Mutating a nanobody against a bacterial phage-related protein

The target was a phage-related protein from bacteria, with this sequence: MTNQRKLLYWEGSSKKDFKDFPIGVQKDMGVALFVVQLGGMPNSAKPWKGLGPGVYELVEDHRGDAFRAVYSVRIGDAVHVLHAFQKKSKSGIATPQPDVDLIEKRLKSVLARYGAGGRT

The starting nanobody, numbered sequentially along its chain, was: QVQLVESGGGLVQAGGSLRLSCAASGSIFSINLMGWYRQAPGKERELVAAIARSGREYYADSVKGRFTISRDNAKNTVYLQMNSLKPEDTAVYYCNFYQFYGSYAFGKVDSYWGKGTPVTVSS

The predicted pose of the binder on its target:
Amino acid sequence: MTNQRKLLYWEGSSKKDFKDFPIGVQKDMGVALFVVQLGGMPNSAKPWKGLGPGVYELVEDHRGDAFRAVYSVRIGDAVHVLHAFQKKSKSGIATPQPDVDLIEKRLKSVLARYGAGGRT
Amino acid sequence: QVQLVESGGGLVQAGGSLRLSCAASGSIFSINLMGWYRQAPGKERELVAAIARSGREYYADSVKGRFTISRDNAKNTVYLQMNSLKPEDTAVYYCNFYQFYGSYAFGKVDSYWGKGTPVTVSS
């Protein structure tokens, strides 16, 4: 019986940004990302609206702050972490526009690489 | 060296319940994630449920609300309570354990698998 899991890729600074999270957040999100690699859907995952199918966010609350990791599973055998960031309790409910723009930019970059990968 | 032993499978009528258990033996390390997969004839193996050392639970959509996973860290044992069973739950159920070395993002992960326990749900 083969137990194949998707490969995990970190776009831009997302890996460094994830490592700056509190260790408890890293552990909980890490396990959730591993479940995604196994083909599962963590209870904490929510669809990310506006970027098409296969984009989700993980949310972890820690001491009143929200920590988020946005990932894509649109490329079949891969999980691409597009952005990891903190939303302080003072910043309101909406995701700041710079984070939204970065997620879109990094998704476009991922898709361009896989489309271009088909040429060579 | 780590061996996983499943129990609790069998034949049950639709609407019934089964409780699966799976215990690890051998050298004991911190087990980060314990889980259950199933494979029906002619289908790919799918994740059914998983439970982290922290107690955080994960379920496939097809079993949410009907199945409950739990673990006993002192006994290195994982349980799957399966309620309201349907014929489409018929499969061989496999337990598995994942052992993380270092940080998940940057460490090695070993997996261990049981031999499987068949579950048949008759209509």
């Amino acid at each position: 019986m083969t137990n194949q899991r998707k490969l995990l890729y970190w776009e831009g600074s997302s890996k460094k940004d994830f490592k700056d999270f509190p260790i408890g957040v890293q552990k909980d999100m890490g396990v959730a990302l591993f479940v995604v690699q196994l083909g599962g859907m963590p209870n904490s995952a929510k669809p990310w609206k506006g970027l098409g199918p296969g984009v989700y966010e993980l949310v972890e609350d820690h001491r009143g702050d929200a920590f988020r990791a946005v990932y894509s599973v649109r490329i079949g055998d891969a999980v691409h972490v597009l952005h990891a960031f903190q939303k302080k309790s003072k910043s309101g409910i909406a995701t700041p526009q710079p984070d939204v723009d970065l997620i879109e930019k990094r998704l476009k970059s991922v898709l361009a690489r896989y489309g271009a990968g088909g040429r060579t | 060296q780590v061996q996983l032993v499943e129990s609790g499978g069998g034949l049950v009528q639709a609407g019934g319940s089964l409780r699966l258990s799976c215990a690890a033996s051998g050298s004991i390390f911190s087990i980060n994630l314990m889980g259950w997969y199933r494979q029906a004839p002619g289908k790919e193996r799918e994740l059914v449920a998983a439970i982290a050392r922290s107690g955080r639970e994960y379920y496939a959509d097809s079993v949410k609300g009907r199945f409950t996973i739990s673990r006993d860290n002192a006994k290195n044992t994982v349980y799957l309570q399966m309620n309201s069973l349907k014929p489409e739950d018929t499969a061989v159920y496999y337990c598995n354990f994942y052992q993380f070395y270092g940080s998940y993002a940057f460490g090695k992960v070993d997996s261990y698998w049981g031999k499987g326990t068949p579950v048949t749900v008759s209509s």

All structures and outcomes described here came from model predictions, and none was measured in an experiment.

The first round put aspartate in place of the binder's Phe106, in CDR3, and the modelled interface improved. The phenylalanine had rested against the target's Lys15 and Lys19, whereas aspartate formed salt bridges with them, so a negative charge probably suited this basic patch better than a neutral ring. Next door, the binder's Ala105 gained a backbone hydrogen bond to Lys15, while some framework contacts with the target's N-terminus were lost. This variant became the parent sequence.

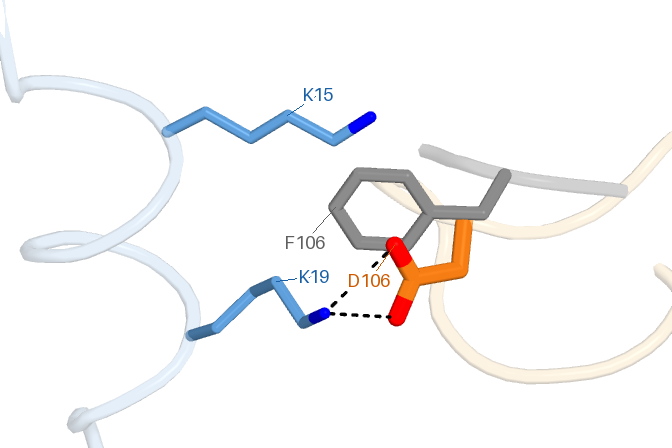
Aspartate in place of Phe106 beside Lys15 and Lys19, with the old side chain in gray, the new one in orange and target residues in blue. These views use one predicted model apiece and draw its polar contacts as dashes; the discussion ignores those that don't recur across predictions.

Round two combined tyrosine in place of Ala52, in CDR2, with leucine in place of Tyr104, in CDR3. Predicted affinity was far lower. Tyr52 leaned on the target's Val31, which alanine had only grazed. But Tyr104 had spanned the target's Leu8, Trp10, Phe18, Gly30, Leu33 and Phe34 and hydrogen-bonded to Gln37, while leucine reached only Gly30 and Val31. Losing that broad aromatic contact seemed the likelier cause, though the mutations were not separated. Neither was kept.

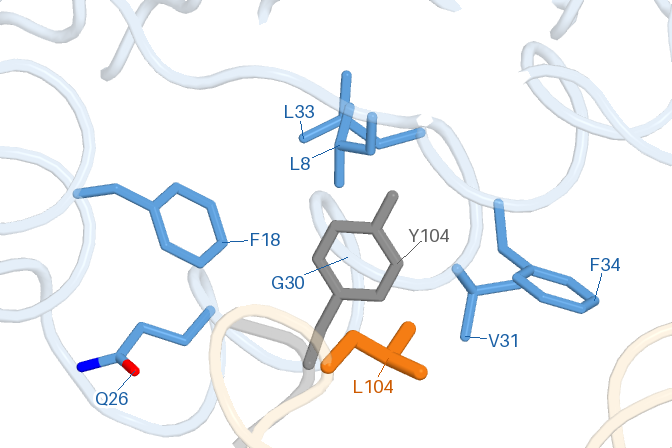
Leucine in place of Tyr104, with target residues including Leu8, Phe18, Gly30, Val31 and Phe34.

Next came asparagine in place of Ser54, in CDR2, and aspartate in place of Ser103, in CDR3, a pair predicted to strengthen binding. Position 54 stayed in faint contact with the target's Asp28. Position 103 traded a hydrogen bond to Gln26 for a salt bridge to Lys19. The loop also shifted: the binder's Tyr104 left Leu8 and Trp10 for Gln26 and Lys27, and Ala105 gained a backbone hydrogen bond to Trp10. Further charge pairing was a plausible reason, but neither mutation could be credited alone. Both entered the parent sequence.

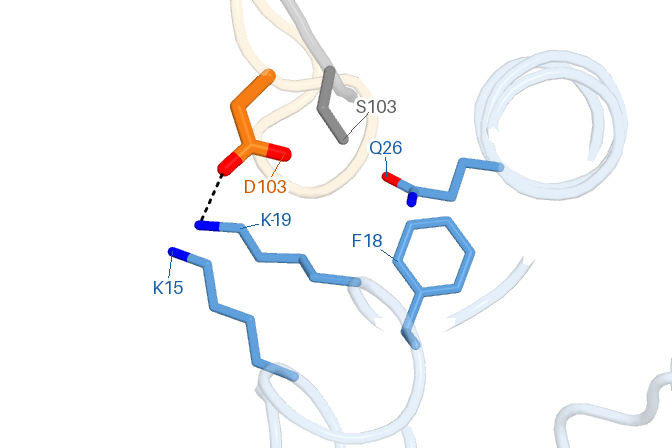
Aspartate in place of Ser103, near the target's Lys15, Phe18, Lys19 and Gln26.

With aspartate in place of Asn32, in CDR1, the fourth round left predicted affinity essentially unchanged. Both side chains only brushed the target's Lys27 and Val31. The acid formed no salt bridge, which suggested that merely being near a lysine was not enough. The parent sequence stayed as it was.

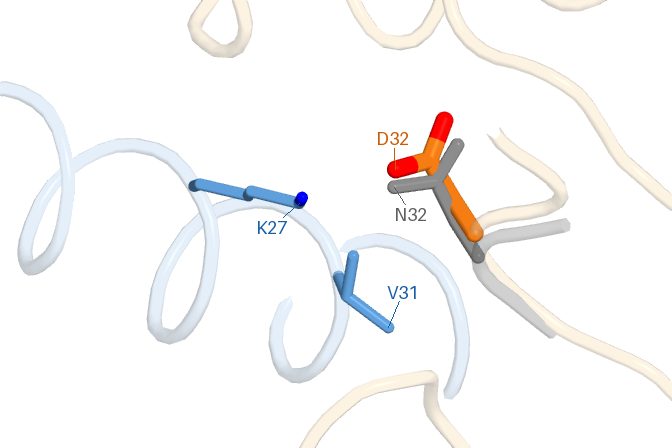
Aspartate in place of Asn32, with the target's Lys27 and Val31.

Round five paired aspartate in place of Asn32 with phenylalanine in place of Tyr58, in CDR2, and the result was level with the parent by the score. Position 32 remained marginal. Phe58 kept the tyrosine's contact with the target's Val35 but lost the one with Pro42, at no evident cost. The pair was not adopted.

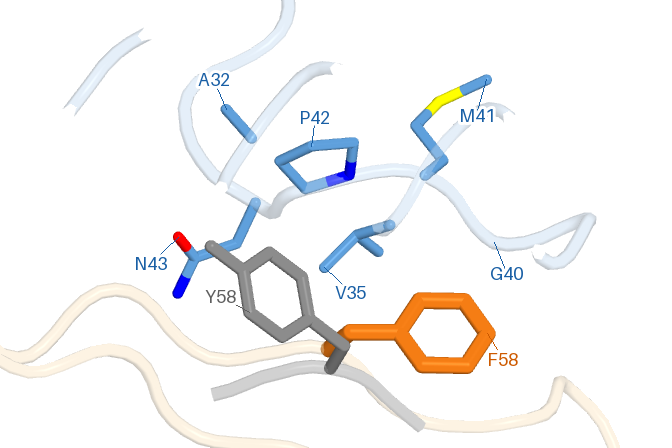
Phenylalanine in place of Tyr58, among target residues including Ala32, Val35, Met41 and Pro42.

Isoleucine in place of Gly107, in CDR3, followed in round six and proved superior by the score. Glycine had offered a backbone hydrogen bond to the target's Arg5; isoleucine instead lay against Gly30 and Phe34. A glycine in a helix leaves room at the surface, and a branched hydrocarbon probably filled that space well. The binder's Tyr104 also gained contact with Phe18, Ala105 with Lys19, and Arg56 with Asp28, although Asp106 lost its salt bridge to Lys15. Ile107 was carried forward.

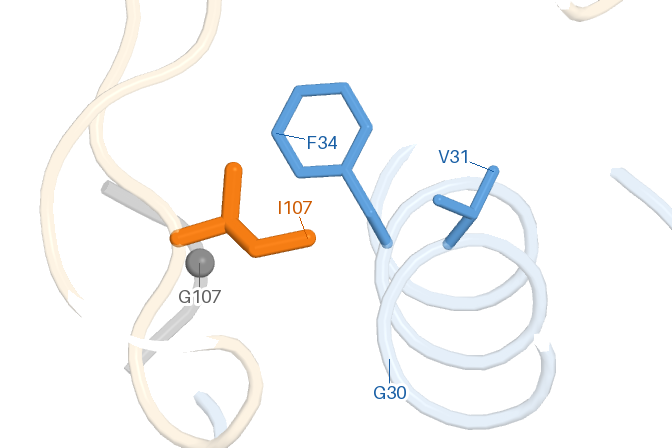
Isoleucine in place of Gly107, beside the target's Gly30, Val31 and Phe34.

Round seven tried phenylalanine in place of Tyr58 by itself, and the modelled interface neither improved nor deteriorated. The ring retained the target's Val35 and Pro42 and added Val31 and Ala32. The hydroxyl therefore seemed dispensable on this nonpolar patch, and the added contacts brought no clear benefit. Tyrosine stayed.

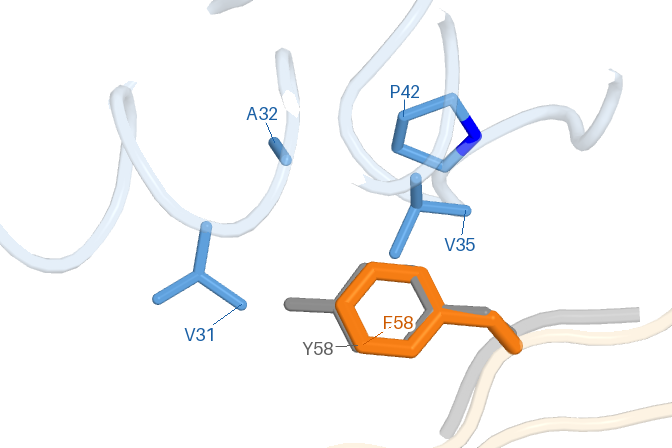
Phenylalanine in place of Tyr58, with the target's Val31, Ala32, Val35 and Pro42.

Proline in place of Val109, in CDR3, made no real difference to predicted binding in round eight. Like valine, it touched the target's Phe34, and it also reached Arg5. Either compact nonpolar residue apparently served here, and the parent sequence kept valine.

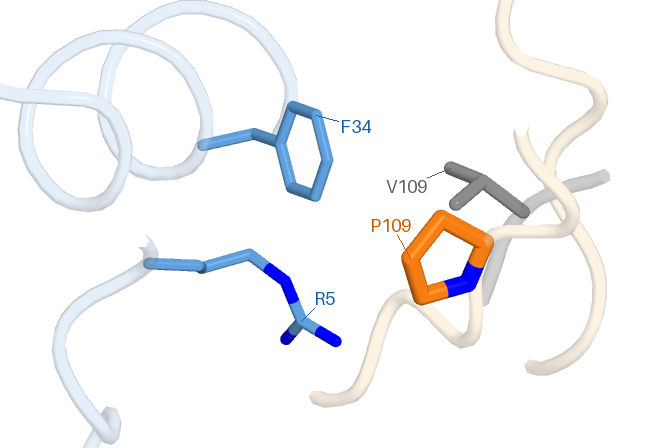
Proline in place of Val109, next to the target's Arg5 and Phe34.

The ninth round introduced arginine in place of Tyr98 and valine in place of Ala105, both in CDR3, and the design ranked worse. Tyr98 had covered the target's Phe34 and Leu38, whereas arginine held only Phe34. Val105 preserved alanine's backbone hydrogen bond to Trp10 and its contacts with Trp10, Lys15, Phe18 and Lys19, but the binder's Tyr104 lost touch with Phe18. Either a charge on a hydrophobic patch or crowding in the loop could have been responsible. Both mutations were dropped.

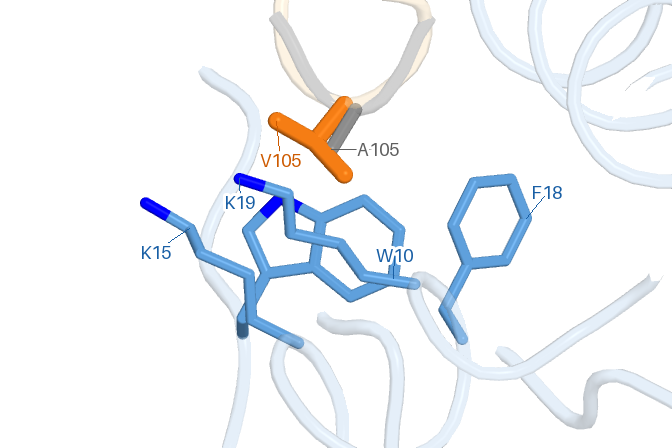
Valine in place of Ala105, amid the target's Trp10, Lys15, Phe18 and Lys19.

Aspartate in place of Asn32 returned in round ten, now on the parent containing Ile107, and predicted affinity held steady. Neither residue had a lasting contact with the target, which probably explained the indifference. Asparagine remained.

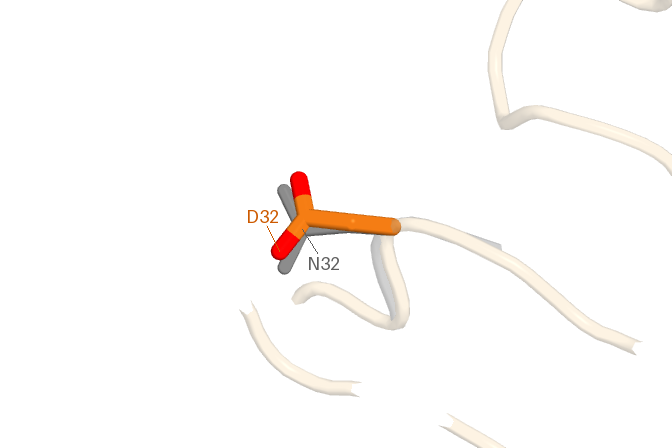
Aspartate in place of Asn32, with no target residue close enough to be drawn.

Round eleven isolated valine in place of Ala105, and the modelled interface deteriorated. Valine again had the same partners as alanine, and again the binder's Tyr104 came away from the target's Phe18. The likely reading was that alanine already filled this niche, so that extra bulk disturbed its neighbor. Valine alone was enough to impose a cost, leaving the effect of Arg98 in round nine unresolved. The parent kept alanine.

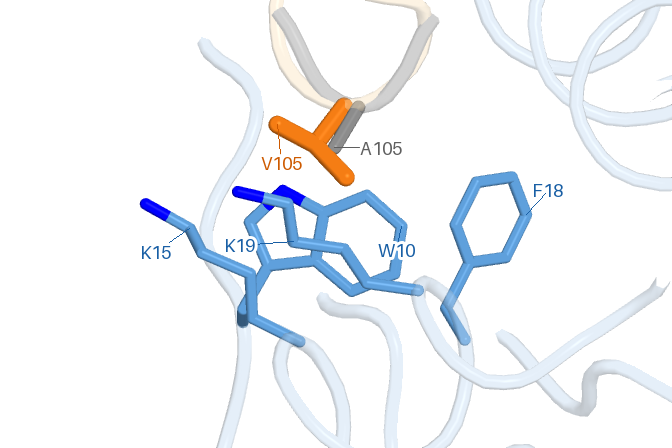
Valine in place of Ala105 as a single mutation, with the target's Trp10, Lys15, Phe18 and Lys19.

In round twelve, leucine in place of Tyr58 was predicted to weaken binding. Leucine stayed on the target's Val35 but exchanged Pro42 for Gly40 and Met41. Because phenylalanine had been tolerated even when it lost Pro42, the flat aromatic ring seemed to matter more than that particular contact. Leucine was set aside.

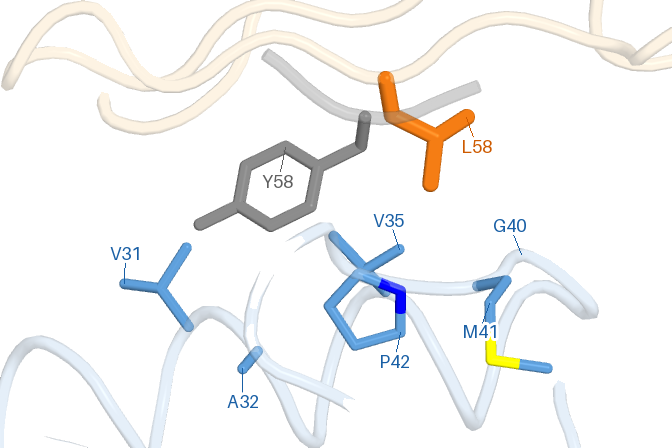
Leucine in place of Tyr58, near target residues including Val35, Gly40, Met41 and Pro42.

Round thirteen brought tryptophan in place of Tyr59, in CDR2, together with methionine in place of Ile107, and was inferior by the score. Either ring at position 59 only skimmed the target's Met41, and methionine met Gly30 and Phe34 just as isoleucine had. The contacts did not explain the decline. The more flexible methionine might have fitted less snugly, but tryptophan could not be excluded, and neither was retained.

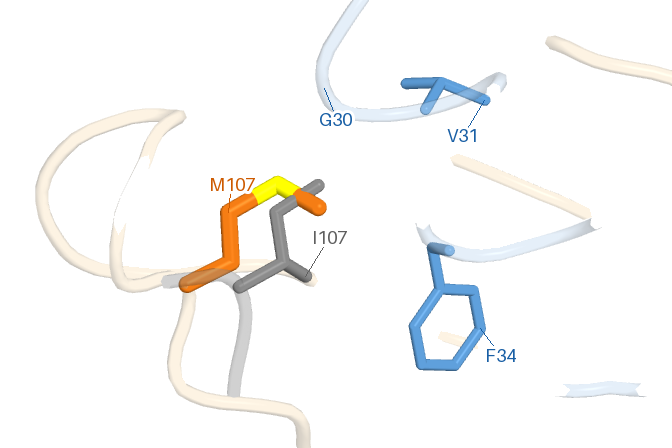
Methionine in place of Ile107, with the target's Gly30, Val31 and Phe34.

With tyrosine in place of Leu33, in CDR1, the modelled interface deteriorated sharply in round fourteen. Leucine had sat against the target's Phe34. Tyrosine extended to Val35 and Leu38 as well, while the binder's Tyr98 lost its own contact with Leu38. The larger ring probably crowded a well-filled part of the interface, gaining partners at a neighbor's expense. Leucine stayed.

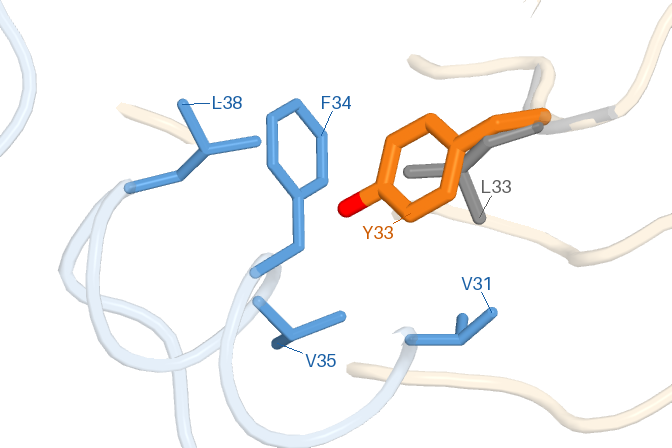
Tyrosine in place of Leu33, facing the target's Val31, Phe34, Val35 and Leu38.

Round fifteen joined valine in place of Ala105 to threonine in place of Lys108, also in CDR3, and predicted affinity was lower. Position 108 had no persistent contact with the target in either form. Val105 kept alanine's contacts, and the binder's Tyr104 once more lost Phe18, so valine was the probable cause. The parent sequence was unchanged.

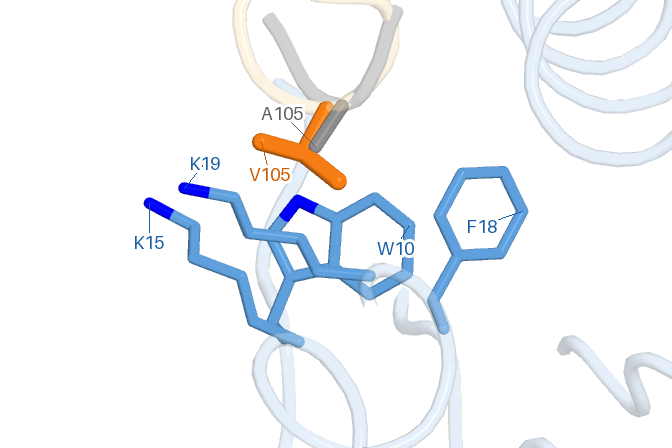
Valine in place of Ala105 in the Thr108 variant, with the target's Trp10, Lys15, Phe18 and Lys19.

Glycine in place of Ser30, in CDR1, accompanied valine in place of Ala105 in round sixteen, and this design ranked worse. Neither serine nor glycine engaged the target consistently. The binder's Tyr104 parted from Phe18, as it had in every Val105 variant, suggesting the same crowding. Neither mutation went forward.

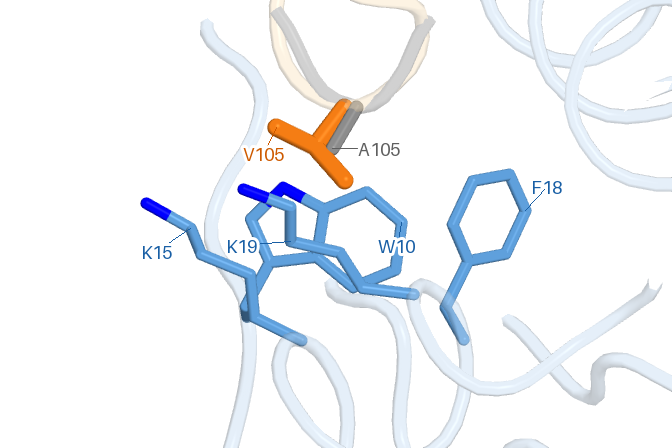
Valine in place of Ala105 in the Gly30 variant, with the target's Trp10, Lys15, Phe18 and Lys19.

For round seventeen, isoleucine went in place of Tyr58 and arginine in place of Phe100, in CDR3. The design was far inferior by the score. Tyr58 had lain on the target's Val35 and Pro42, and Phe100 on Val31 and Phe34. The variant could not be placed reliably on the target, so its contacts were unknown. Removing both rings from a hydrophobic surface, and adding a charge there, was a plausible cause, but the blame could not be divided. The pair was discarded.

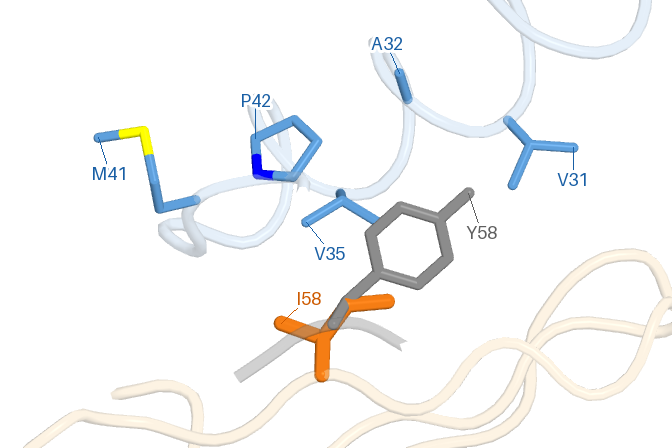
Isoleucine in place of Tyr58, with the target's Val31, Ala32, Val35, Met41 and Pro42.

Alanine in place of Tyr104, in round eighteen, was predicted to weaken binding. Tyrosine had contacted the target's Phe18, Ile23, Gln26 and Lys27. Alanine kept only Phe18 and Gln26, and the binder's Ala105 lost contact with Lys19. As with leucine earlier, a smaller side chain seemed unable to cover what the ring had covered. Tyrosine was retained.

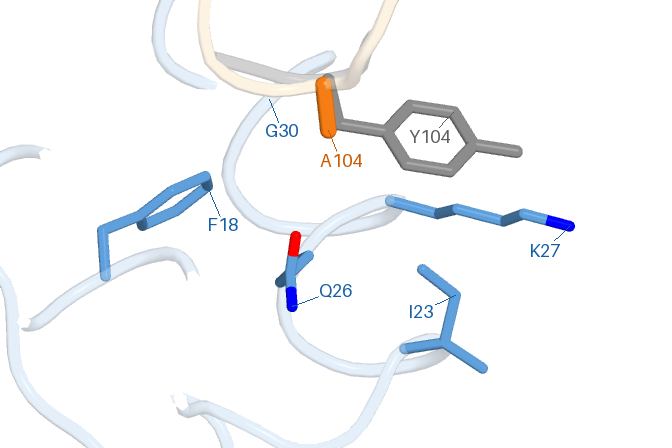
Alanine in place of Tyr104, with the target's Phe18, Ile23, Gln26, Lys27 and Gly30.

The best design overall was thus the parent sequence from round six, carrying Asn54, Asp103, Asp106 and Ile107. It ranked far better than the starting nanobody, and its interface was predicted with confidence.

Its sequence was: QVQLVESGGGLVQAGGSLRLSCAASGSIFSINLMGWYRQAPGKERELVAAIARNGREYYADSVKGRFTISRDNAKNTVYLQMNSLKPEDTAVYYCNFYQFYGDYADIKVDSYWGKGTPVTVSS

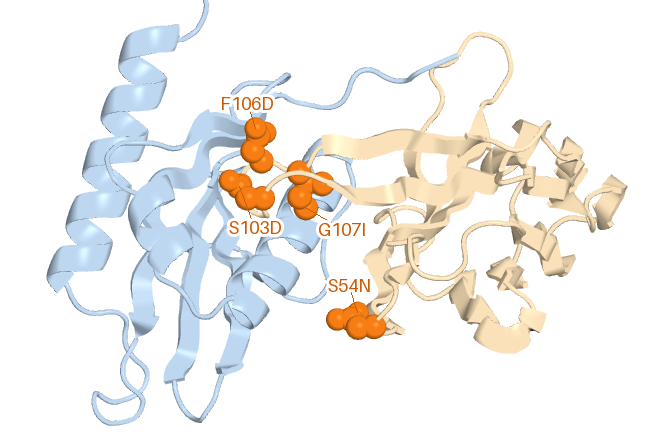
The whole final complex, with the target in pale blue, the binder in pale orange and the side chains that differ from the start as orange spheres.

Taken together, the predictions favored a close nonpolar fit over the target helix bearing Gly30, Val31, Phe34, Val35 and Leu38. The binder's Leu33, Tyr98, Phe100, Ile107 and Val109 gathered around Phe34, with a branched hydrophobic residue preferred over glycine at 107 and proline tolerated at 109. They favored an aromatic ring at 58, over Val35, and tyrosine at 104, near Phe18. Beside it, little alanine suited position 105, with its backbone bonded to the target's Trp10.

Around that core, the predictions favored complementary charges. Acids at binder positions 103 and 106 suited the region of the target's Lys15 and Lys19, although only Asp103 retained a salt bridge in the final model. The binder's Arg56 paired with Asp28 and Glu60, Asn54 hydrogen-bonded to Asp28, and Glu57 made a backbone hydrogen bond to Asn43. The models argued against extra bulk at 33 or 105 and against giving up the rings at 58 or 104. Less certainly, since these changes were never isolated, they discouraged arginine at 98 or 100, where the target offered a hydrophobic surface.